# Designing an antibody Fv against an Imm45 family immunity protein

The target is an Imm45 family immunity protein from Herbaspirillum.

Target (residues unprefixed): MDSDSHEKSLMSWQKLLTADLEEIAAGSVFRVKAQWPYEEFVDLMLVYLPGENTLHALIVCTGMKAGRVLVKLPLASDCGGRAISKDWIVENWNEWIYPDSLIADVLVTRRYEVSF

Starting Fv (heavy chain H: and light chain L:, each numbered sequentially): VH: QITLKESGPTLVKPTQTLTLTCTFSGFSIAEDDLVHSWIRQPPGKALEWLASIYDNDAKANNPSLKSRLTVTKDTSKNQVVLTMTNMDPVDTATYYCARGDNVVLQPFVIKVWGQGTLVTVSS VL: DIQMTQSPSSLSTSVGDRVTITCRASQGISINLAWYQQKPGKAPKLLIYAASKLQSGVASRFSGSGSGTDFTFTISSLQPEDVATYFCQQYYEPPYTFGQGTKLEIK

The two are predicted to dock like this:
Amino acid sequence: MDSDSHEKSLMSWQKLLTADLEEIAAGSVFRVKAQWPYEEFVDLMLVYLPGENTLHALIVCTGMKAGRVLVKLPLASDCGGRAISKDWIVENWNEWIYPDSLIADVLVTRRYEVSF
Amino acid sequence: QITLKESGPTLVKPTQTLTLTCTFSGFSIAEDDLVHSWIRQPPGKALEWLASIYDNDAKANNPSLKSRLTVTKDTSKNQVVLTMTNMDPVDTATYYCARGDNVVLQPFVIKVWGQGTLVTVSS
Amino acid sequence: DIQMTQSPSSLSTSVGDRVTITCRASQGISINLAWYQQKPGKAPKLLIYAASKLQSGVASRFSGSGSGTDFTFTISSLQPEDVATYFCQQYYEPPYTFGQGTKLEIK
């Protein structure tokens, strides 16, 4: 039993579609396959960004367009606690987020890890 | 006010090289999220995409014309240039320059077209 | 290369009628499909992108639907100014390809 490994946070990527999650908290990162001529993969972070008819947004974290707000998500995505519904984002991925990515290929992780 | 204007010769002899220039005003072609394209339309026929140059300077050329096409940007003149070698009468068409943008890390949509310039290739 | 096939190639109908044009892709293009209107002697004008989204400033009688390989463009009530040739275009991957066009006329 490797119980001591929990003393340090480990960054692990899961497939979004099959991740054992009901909610995706702000700070979580999605890794998506980008389209040529851009990077092969791009990371998107879920952020809490309240505004008119929105509570959350995705920002681009990597690649040429890093620092951009990709999309502001509708209130229907919210499930409280500064989190969104996994079911909502899976069902709405192609319409709201990235129409040319296969949902089965989207990876998610809880947060970036920093080592000192 | 955004405008796109094609310029160049309207008559070209077979085997000659065509150079078309698209001049943009009302915005800078160096802006992010812009993609510039050339499209042609032979008289009475379908539109044919020729080439695109992306905001990261990547280029895509129609593979049916691959080595004949060169597309470049000249940001100091706010121009995009198409060069097409070894012209043939079948290349007679209206040539359009166009601008597209993308909102998401995905394929761009052509939104703004120039008025087009007819290029006739004949002896 | 992704081939785009439009149907019909021409259509003649009356003012006020509903117009339907279809476009089929030779492979899946998700929703990366645009519809353009081209009047004689003019450049194309974007009407619809992402299969169903209306471009800013375009009349609401124009609509689109579909995903994958099968797409439909509709004019709910034909107006005289809608006489034009209509093209679909996939922008999923290069080479970006257009349908052959549908010439729309009024009887």
């Amino acid at each position: 039993m490797d119980s001591d490994s929990h003393e340090k946070s480990l960054m692990s990527w899961q497939k979004l579609l099959t991740a054992d999650l009901e909610e995706i908290a702000a700070g979580s990162v999605f890794r998506v396959k980008a389209q040529w001529p851009y990077e092969e993969f791009v990371d998107l972070m879920l952020v809490y960004l309240p505004g008119e008819n929105t509570l959350h947004a995705l920002i681009v974290c990597t690649g040429m367009k890093a620092g951009r707000v990709l999309v502001k998500l509708p209130l229907a995505s919210d499930c409280g606690g500064r989190a969104i519904s996994k079911d909502w984002i899976v069902e709405n991925w192609n319409e709201w987020i990235y129409p040319d990515s296969l949902i089965a290929d989207v990876l998610v992780t809880r947060r970036y890890e920093v080592s000192f | 006010q955004i405008t796109l204007k094609e310029s160049g010769p309207t008559l070209v002899k077979p085997t000659q090289t065509l150079t078309l220039t698209c001049t943009f005003s009302g915005f800078s072609i160096a802006e992010d999220d812009l993609v510039h394209s050339w499209i042609r339309q032979p008289p009475g026929k379908a539109l044919e995409w020729l080439a695109s140059i992306y905001d990261n300077d990547a280029k895509a050329n129609n593979p049916s014309l691959k080595s004949r096409l060169t597309v470049t940007k000249d940001t100091s003149k706010n121009q995009v240039v198409l060069t097409m070698t070894n012209m043939d009468p079948v290349d007679t068409a209206t040539y359009y320059c166009a601008r597209g943008d993308n909102v998401v890390l995905q394929p761009f949509v052509i939104k703004v077209w120039g008025q087009g310039t007819l290029v006739t290739v004949s002896s | 290369d992704i081939q785009m096939t439009q149907s019909p190639s021409s259509l003649s109908t009356s003012v006020g009628d509903r117009v339907t044009i279809t476009c089929r892709a030779s492979q899946g293009i998700s929703i990366n499909l645009a519809w353009y209107q081209q009047k004689p002697g003019k450049a194309p004008k974007l009407l619809i992108y992402a299969a169903s989204k209306l471009q800013s400033g375009v009349a609401s009688r124009f609509s689109g639907s579909g995903s994958g390989t099968d797409f439909t463009f509709t004019i709910s009530s034909l107006q005289p100014e809608d006489v034009a040739t209509y093209f679909c275009q996939q922008y999923y991957e290069p080479p970006y390809t257009f349908g052959q066009g549908t010439k729309l006329e009024i009887k």

All structures and binding outcomes here are computed predictions, not measurements.

## Design 1

Q: L:N32 in CDR-L1 only grazes D100. What does L:N32K do?

A: It is predicted to stabilize the complex and becomes the baseline, the design that later changes build on. The lysine forms a salt bridge with D100, hydrogen-bonds to Q35 and packs against both. Its reach and positive charge probably suit this acidic spot.

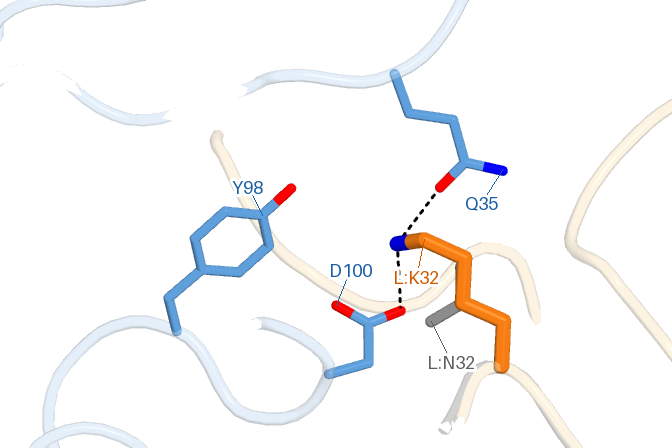
L:N32K near Q35 and D100, with the old binder overlaid on the new pose (old side chain gray, new orange, target blue). Here and below, any dashes link polar atoms that lie close in one sampled model; the text follows the consensus of the predictions, so the two can differ.

## Design 2

Q: H:P107 in CDR-H3 rests against P99 and D100. How does H:P107T fare?

A: The change is computed to be favorable and is kept. Threonine gives up P99 but hydrogen-bonds to D100, a likely advantage over proline, which has no donor.

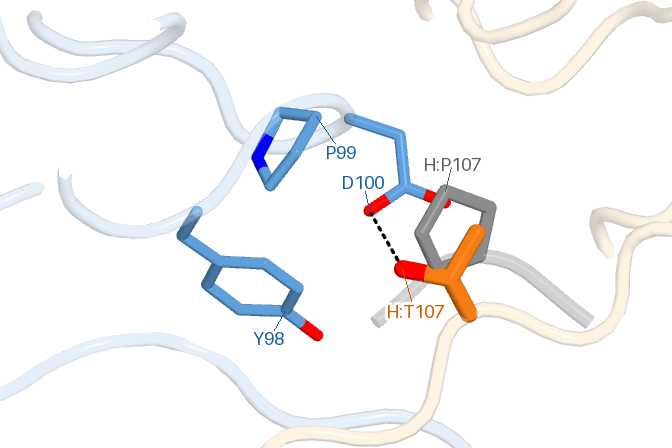
H:P107T beside Y98, P99 and D100.

## Design 3

Q: H:Q106 in CDR-H3 touches Y38, and L:I31 in CDR-L1 touches D100 and L102. What follows from H:Q106F with L:I31L?

A: This design is predicted to bind more tightly, and both changes carry forward. Phenylalanine nestles among A34, Y38, V42, K65 and Y98, while leucine keeps isoleucine's partners. Filling a largely hydrophobic pocket is a plausible reason, though neither change is tested alone.

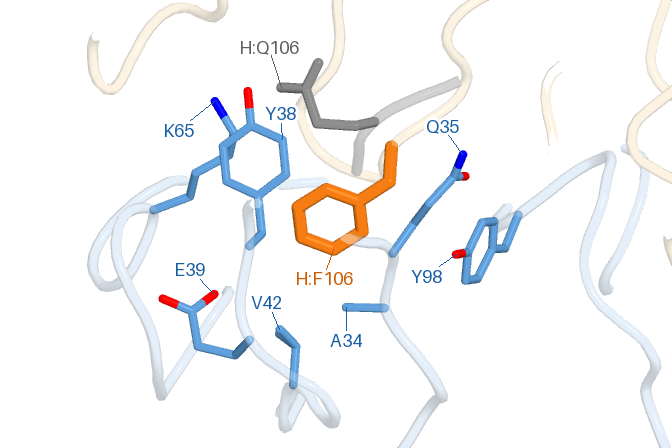
H:Q106F among A34, Y38, V42, K65 and Y98.

## Design 4

Q: H:A30 in CDR-H1 has no lasting contact with the target. Does H:A30S matter?

A: It is predicted to be neutral, so the baseline stands. Serine finds no partner either, probably because it lies too far away.

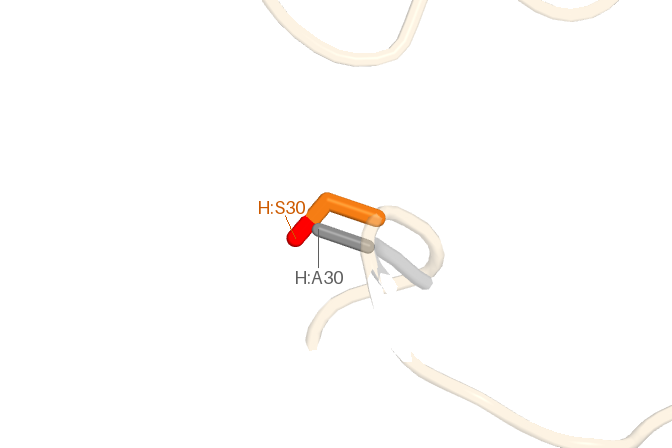
H:A30S, with no target residue near enough to draw.

## Design 5

Q: H:D32 in CDR-H1 has no regular partner, H:F54's predecessor H:Y54 in CDR-H2 lies against W36 and P37, and H:V104 in CDR-H3 meets L70. What about combining H:D32E, H:Y54F and H:V104T?

A: The trio is predicted to be beneficial and becomes the baseline. Glutamate forms a salt bridge with R68, phenylalanine retains W36 and P37, and threonine shifts to Y98. Nearby, H:V103 gains P99 and D100, although L:K32 loses its salt bridge. Glutamate's extra reach may help, but the credit cannot be divided.

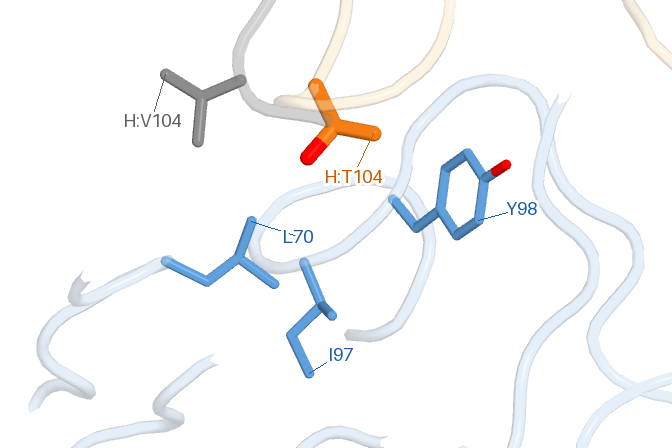
H:V104T near L70, I97 and Y98, with the old binder overlaid on the new pose.

## Design 6

Q: H:D33 in CDR-H1 forms salt bridges with K65 and R68. In CDR-L3, L:Y91 hydrogen-bonds to D100 and, through its backbone, to Q35, while L:Y96 skims Q35 and W36. What do H:D33L, L:Y91V and L:Y96N do together?

A: They are predicted to destabilize the complex and are dropped. Leucine touches K65 but forfeits both salt bridges, valine keeps only the backbone bond, and asparagine has no stable contact. Losing an acid beside two basic residues is a likely cost, though all three changes may contribute.

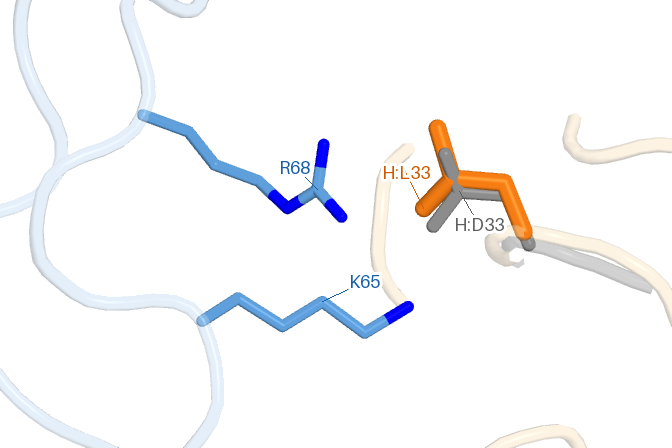
H:D33L beside K65 and R68.

## Design 7

Q: H:L105 in CDR-H3 touches R68 and L70, and its backbone bonds to K65. L:A50 in CDR-L2 sits against P99 and D100. How does H:L105F with L:A50Y compare?

A: The pair is predicted to bind far more weakly and is discarded. Phenylalanine keeps the backbone bond and contacts V42, V60, K65 and L70. Tyrosine adds a hydrogen bond to D100, while H:V103 loses P99 and D100. Crowding is possible, but the contacts do not explain so large a loss.

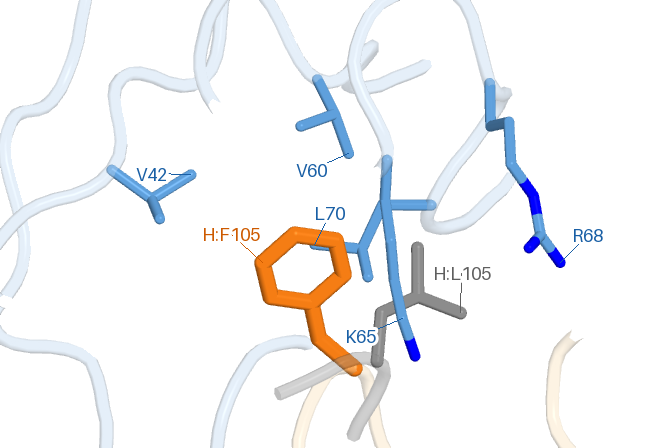
H:L105F among V42, V60, K65, R68 and L70.

## Design 8

Q: H:T107 lies against Q35, Y98 and D100, hydrogen-bonding to the last. What happens with H:T107Y?

A: It is computed to be strongly unfavorable, so threonine stays. Tyrosine keeps those neighbors but bonds to the backbone of A34 instead of to D100. The ring probably carries its hydroxyl too far for the acid.

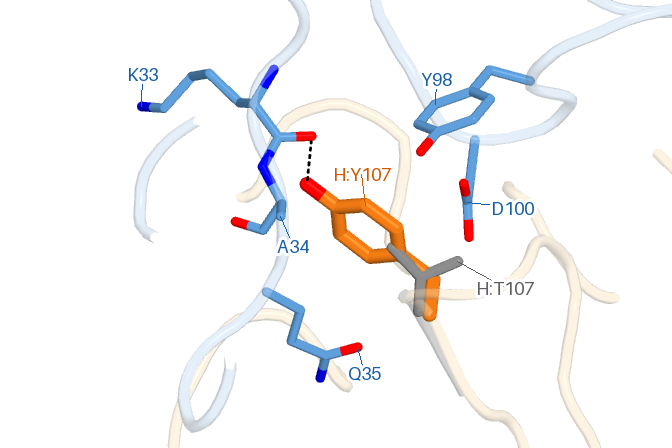
H:T107Y near A34, Q35, Y98 and D100.

## Design 9

Q: L:Y92 in CDR-L3 just brushes Q35. What if L:Y92F removes its hydroxyl?

A: Predicted binding is essentially unchanged, and the baseline holds. Phenylalanine meets Q35 just as faintly, suggesting that the hydroxyl adds little.

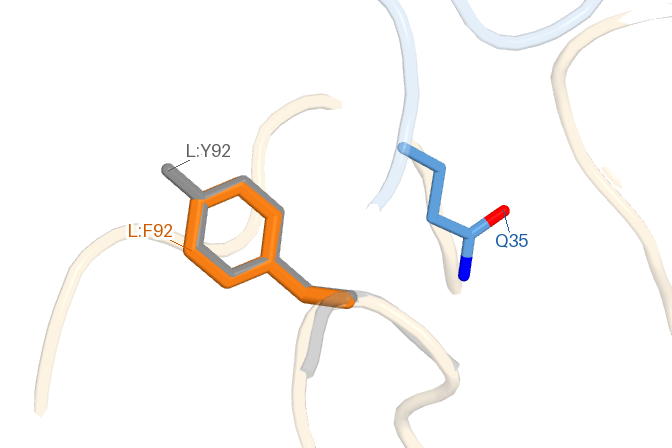
L:Y92F beside Q35.

## Design 10

Q: And if L:Y92T removes the ring at that same glancing contact?

A: This is predicted to be neutral and is not adopted. Threonine also grazes Q35, so the ring seems dispensable too.

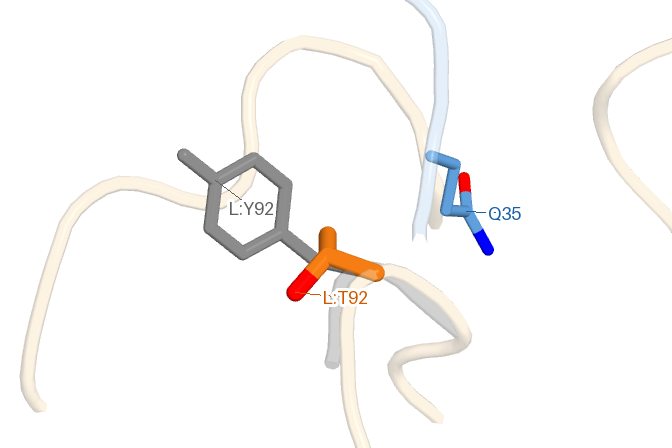
L:Y92T beside Q35.

## Design 11

Q: H:T104 leans on Y98. What does H:T104Y bring?

A: The change is predicted to be deleterious and is set aside. Tyrosine touches L70, I97, Y98 and P99, yet H:L105 loses R68 and H:T107 loses Y98. Its bulk may disturb the rest of the loop.

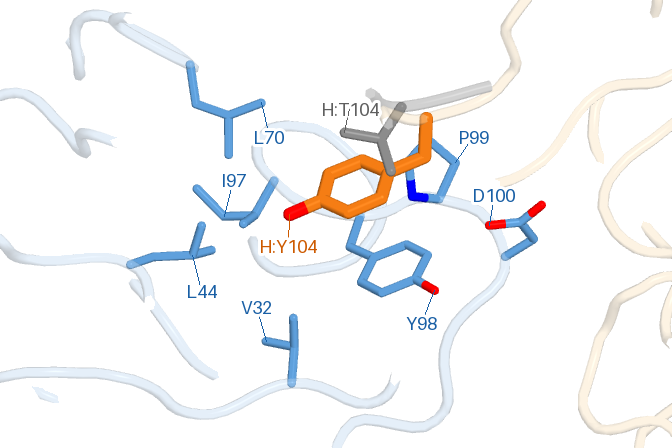
H:T104Y among L70, I97, Y98 and P99.

## Design 12

Q: H:T104 contacts Y98, and L:L31 lies along D100, S101 and L102. What about H:T104S with the reversion L:L31I?

A: Together they are computed to be unfavorable, and neither is kept. Both positions retain their partners, but L:S30, L:K32 and L:A50 lose packing against L102, D100 and P99, respectively. The light chain may fit less snugly, with either change responsible.

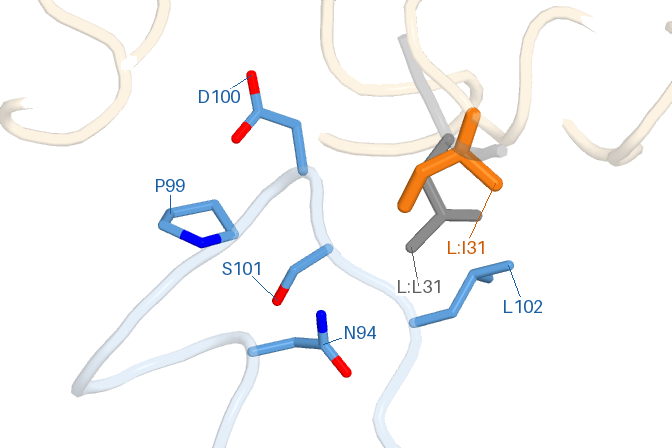
L:L31I beside D100, S101 and L102.

## Design 13

Q: H:T107 bonds to D100 and also touches Q35 and Y98. What if H:T107S trims its methyl group?

A: The predicted effect is neutral, and threonine remains. Serine sheds the packing but keeps the hydrogen bond, while L:K32 regains its bond to Q35 and salt bridge with D100. Alongside proline and tyrosine, this suggests that a small donor is what counts.

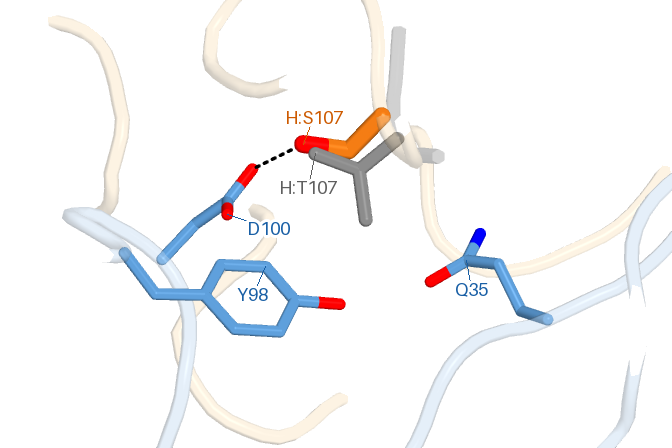
H:T107S near Q35, Y98 and D100.

## Design 14

Q: L:Y91 bonds to D100 through its hydroxyl and to Q35 through its backbone. How does L:Y91F fare?

A: It is predicted to bind about as well, leaving the baseline in place. Only the backbone bond survives, so this bond to D100 appears expendable, and its loss alone is unlikely to explain design 6.

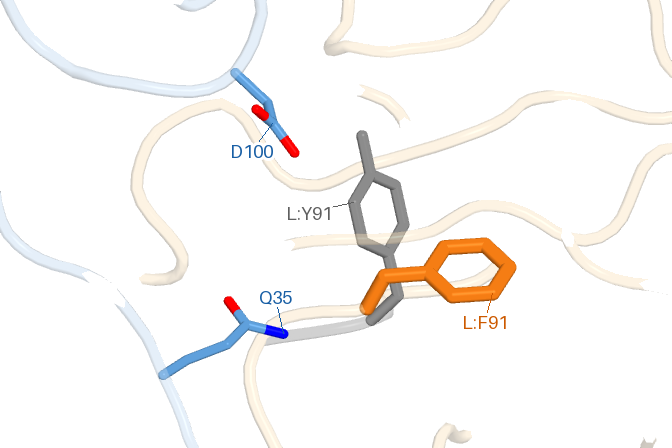
L:Y91F near Q35 and D100.

## Design 15

Q: H:N102 in CDR-H3 has no consistent partner, H:T104 touches Y98, and L:A50 meets P99 and D100. What comes of H:N102D, H:T104F and L:A50E?

A: The set is predicted to be strongly deleterious and is rejected. The binder cannot be placed reliably, so its contacts are unknown. Repulsion between glutamate and D100, or bulk at H:104, are only guesses.

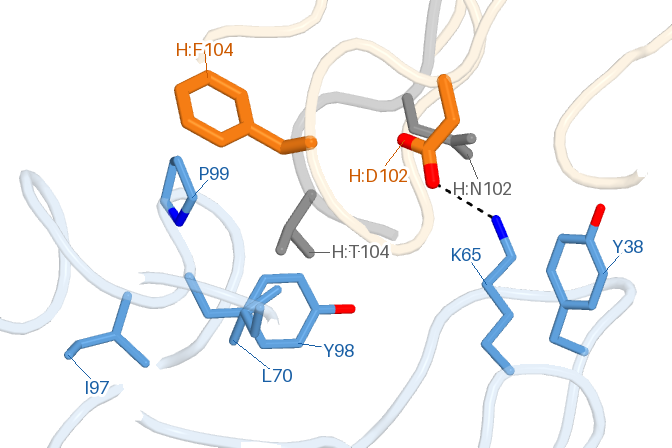
H:T104F and H:N102D, with Y38, K65, L70 and Y98.

## What the target wants

The best overall is design 5, predicted to bind far more tightly than the start, with a confidently modelled interface. It carries H:D32E, H:Y54F, H:V104T, H:Q106F, H:P107T, L:I31L and L:N32K.

Final sequence: VH: QITLKESGPTLVKPTQTLTLTCTFSGFSIAEEDLVHSWIRQPPGKALEWLASIFDNDAKANNPSLKSRLTVTKDTSKNQVVLTMTNMDPVDTATYYCARGDNVTLFTFVIKVWGQGTLVTVSS VL: DIQMTQSPSSLSTSVGDRVTITCRASQGISLKLAWYQQKPGKAPKLLIYAASKLQSGVASRFSGSGSGTDFTFTISSLQPEDVATYFCQQYYEPPYTFGQGTKLEIK

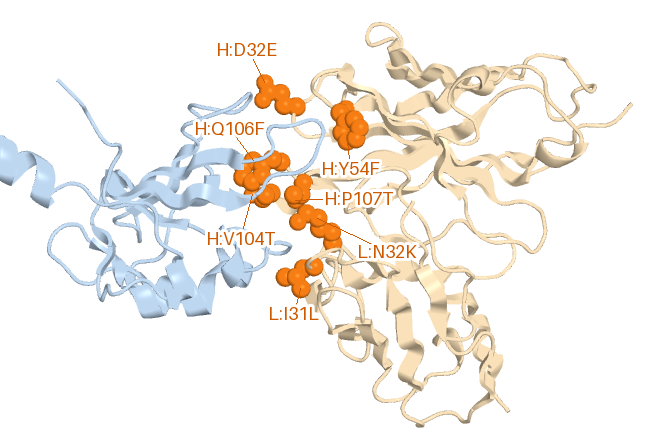
The final complex, with the target pale blue, the binder pale orange and changed side chains as orange spheres.

The predictions favor a small hydroxyl side chain at H:107 and lysine at L:32, both facing Q35 and D100 and each supported by a single change. Combined changes point to phenylalanine at H:106, in the pocket around Y38, V42 and Y98, and to acids at H:32 and H:33, opposite the basic patch of K65 and R68. An aromatic ring at H:54 covers W36 and P37, while leucines at H:105 and L:31 meet L70 and L102, respectively.

The predictions disfavor tyrosine at H:104 or H:107. Less certainly, they argue against enlarging H:105 or L:50 and against removing the acid at H:33. The changes tried at H:30 and L:92 make little difference. Against this target, well-placed charges and side chains that fit appear to matter more than simply adding contacts.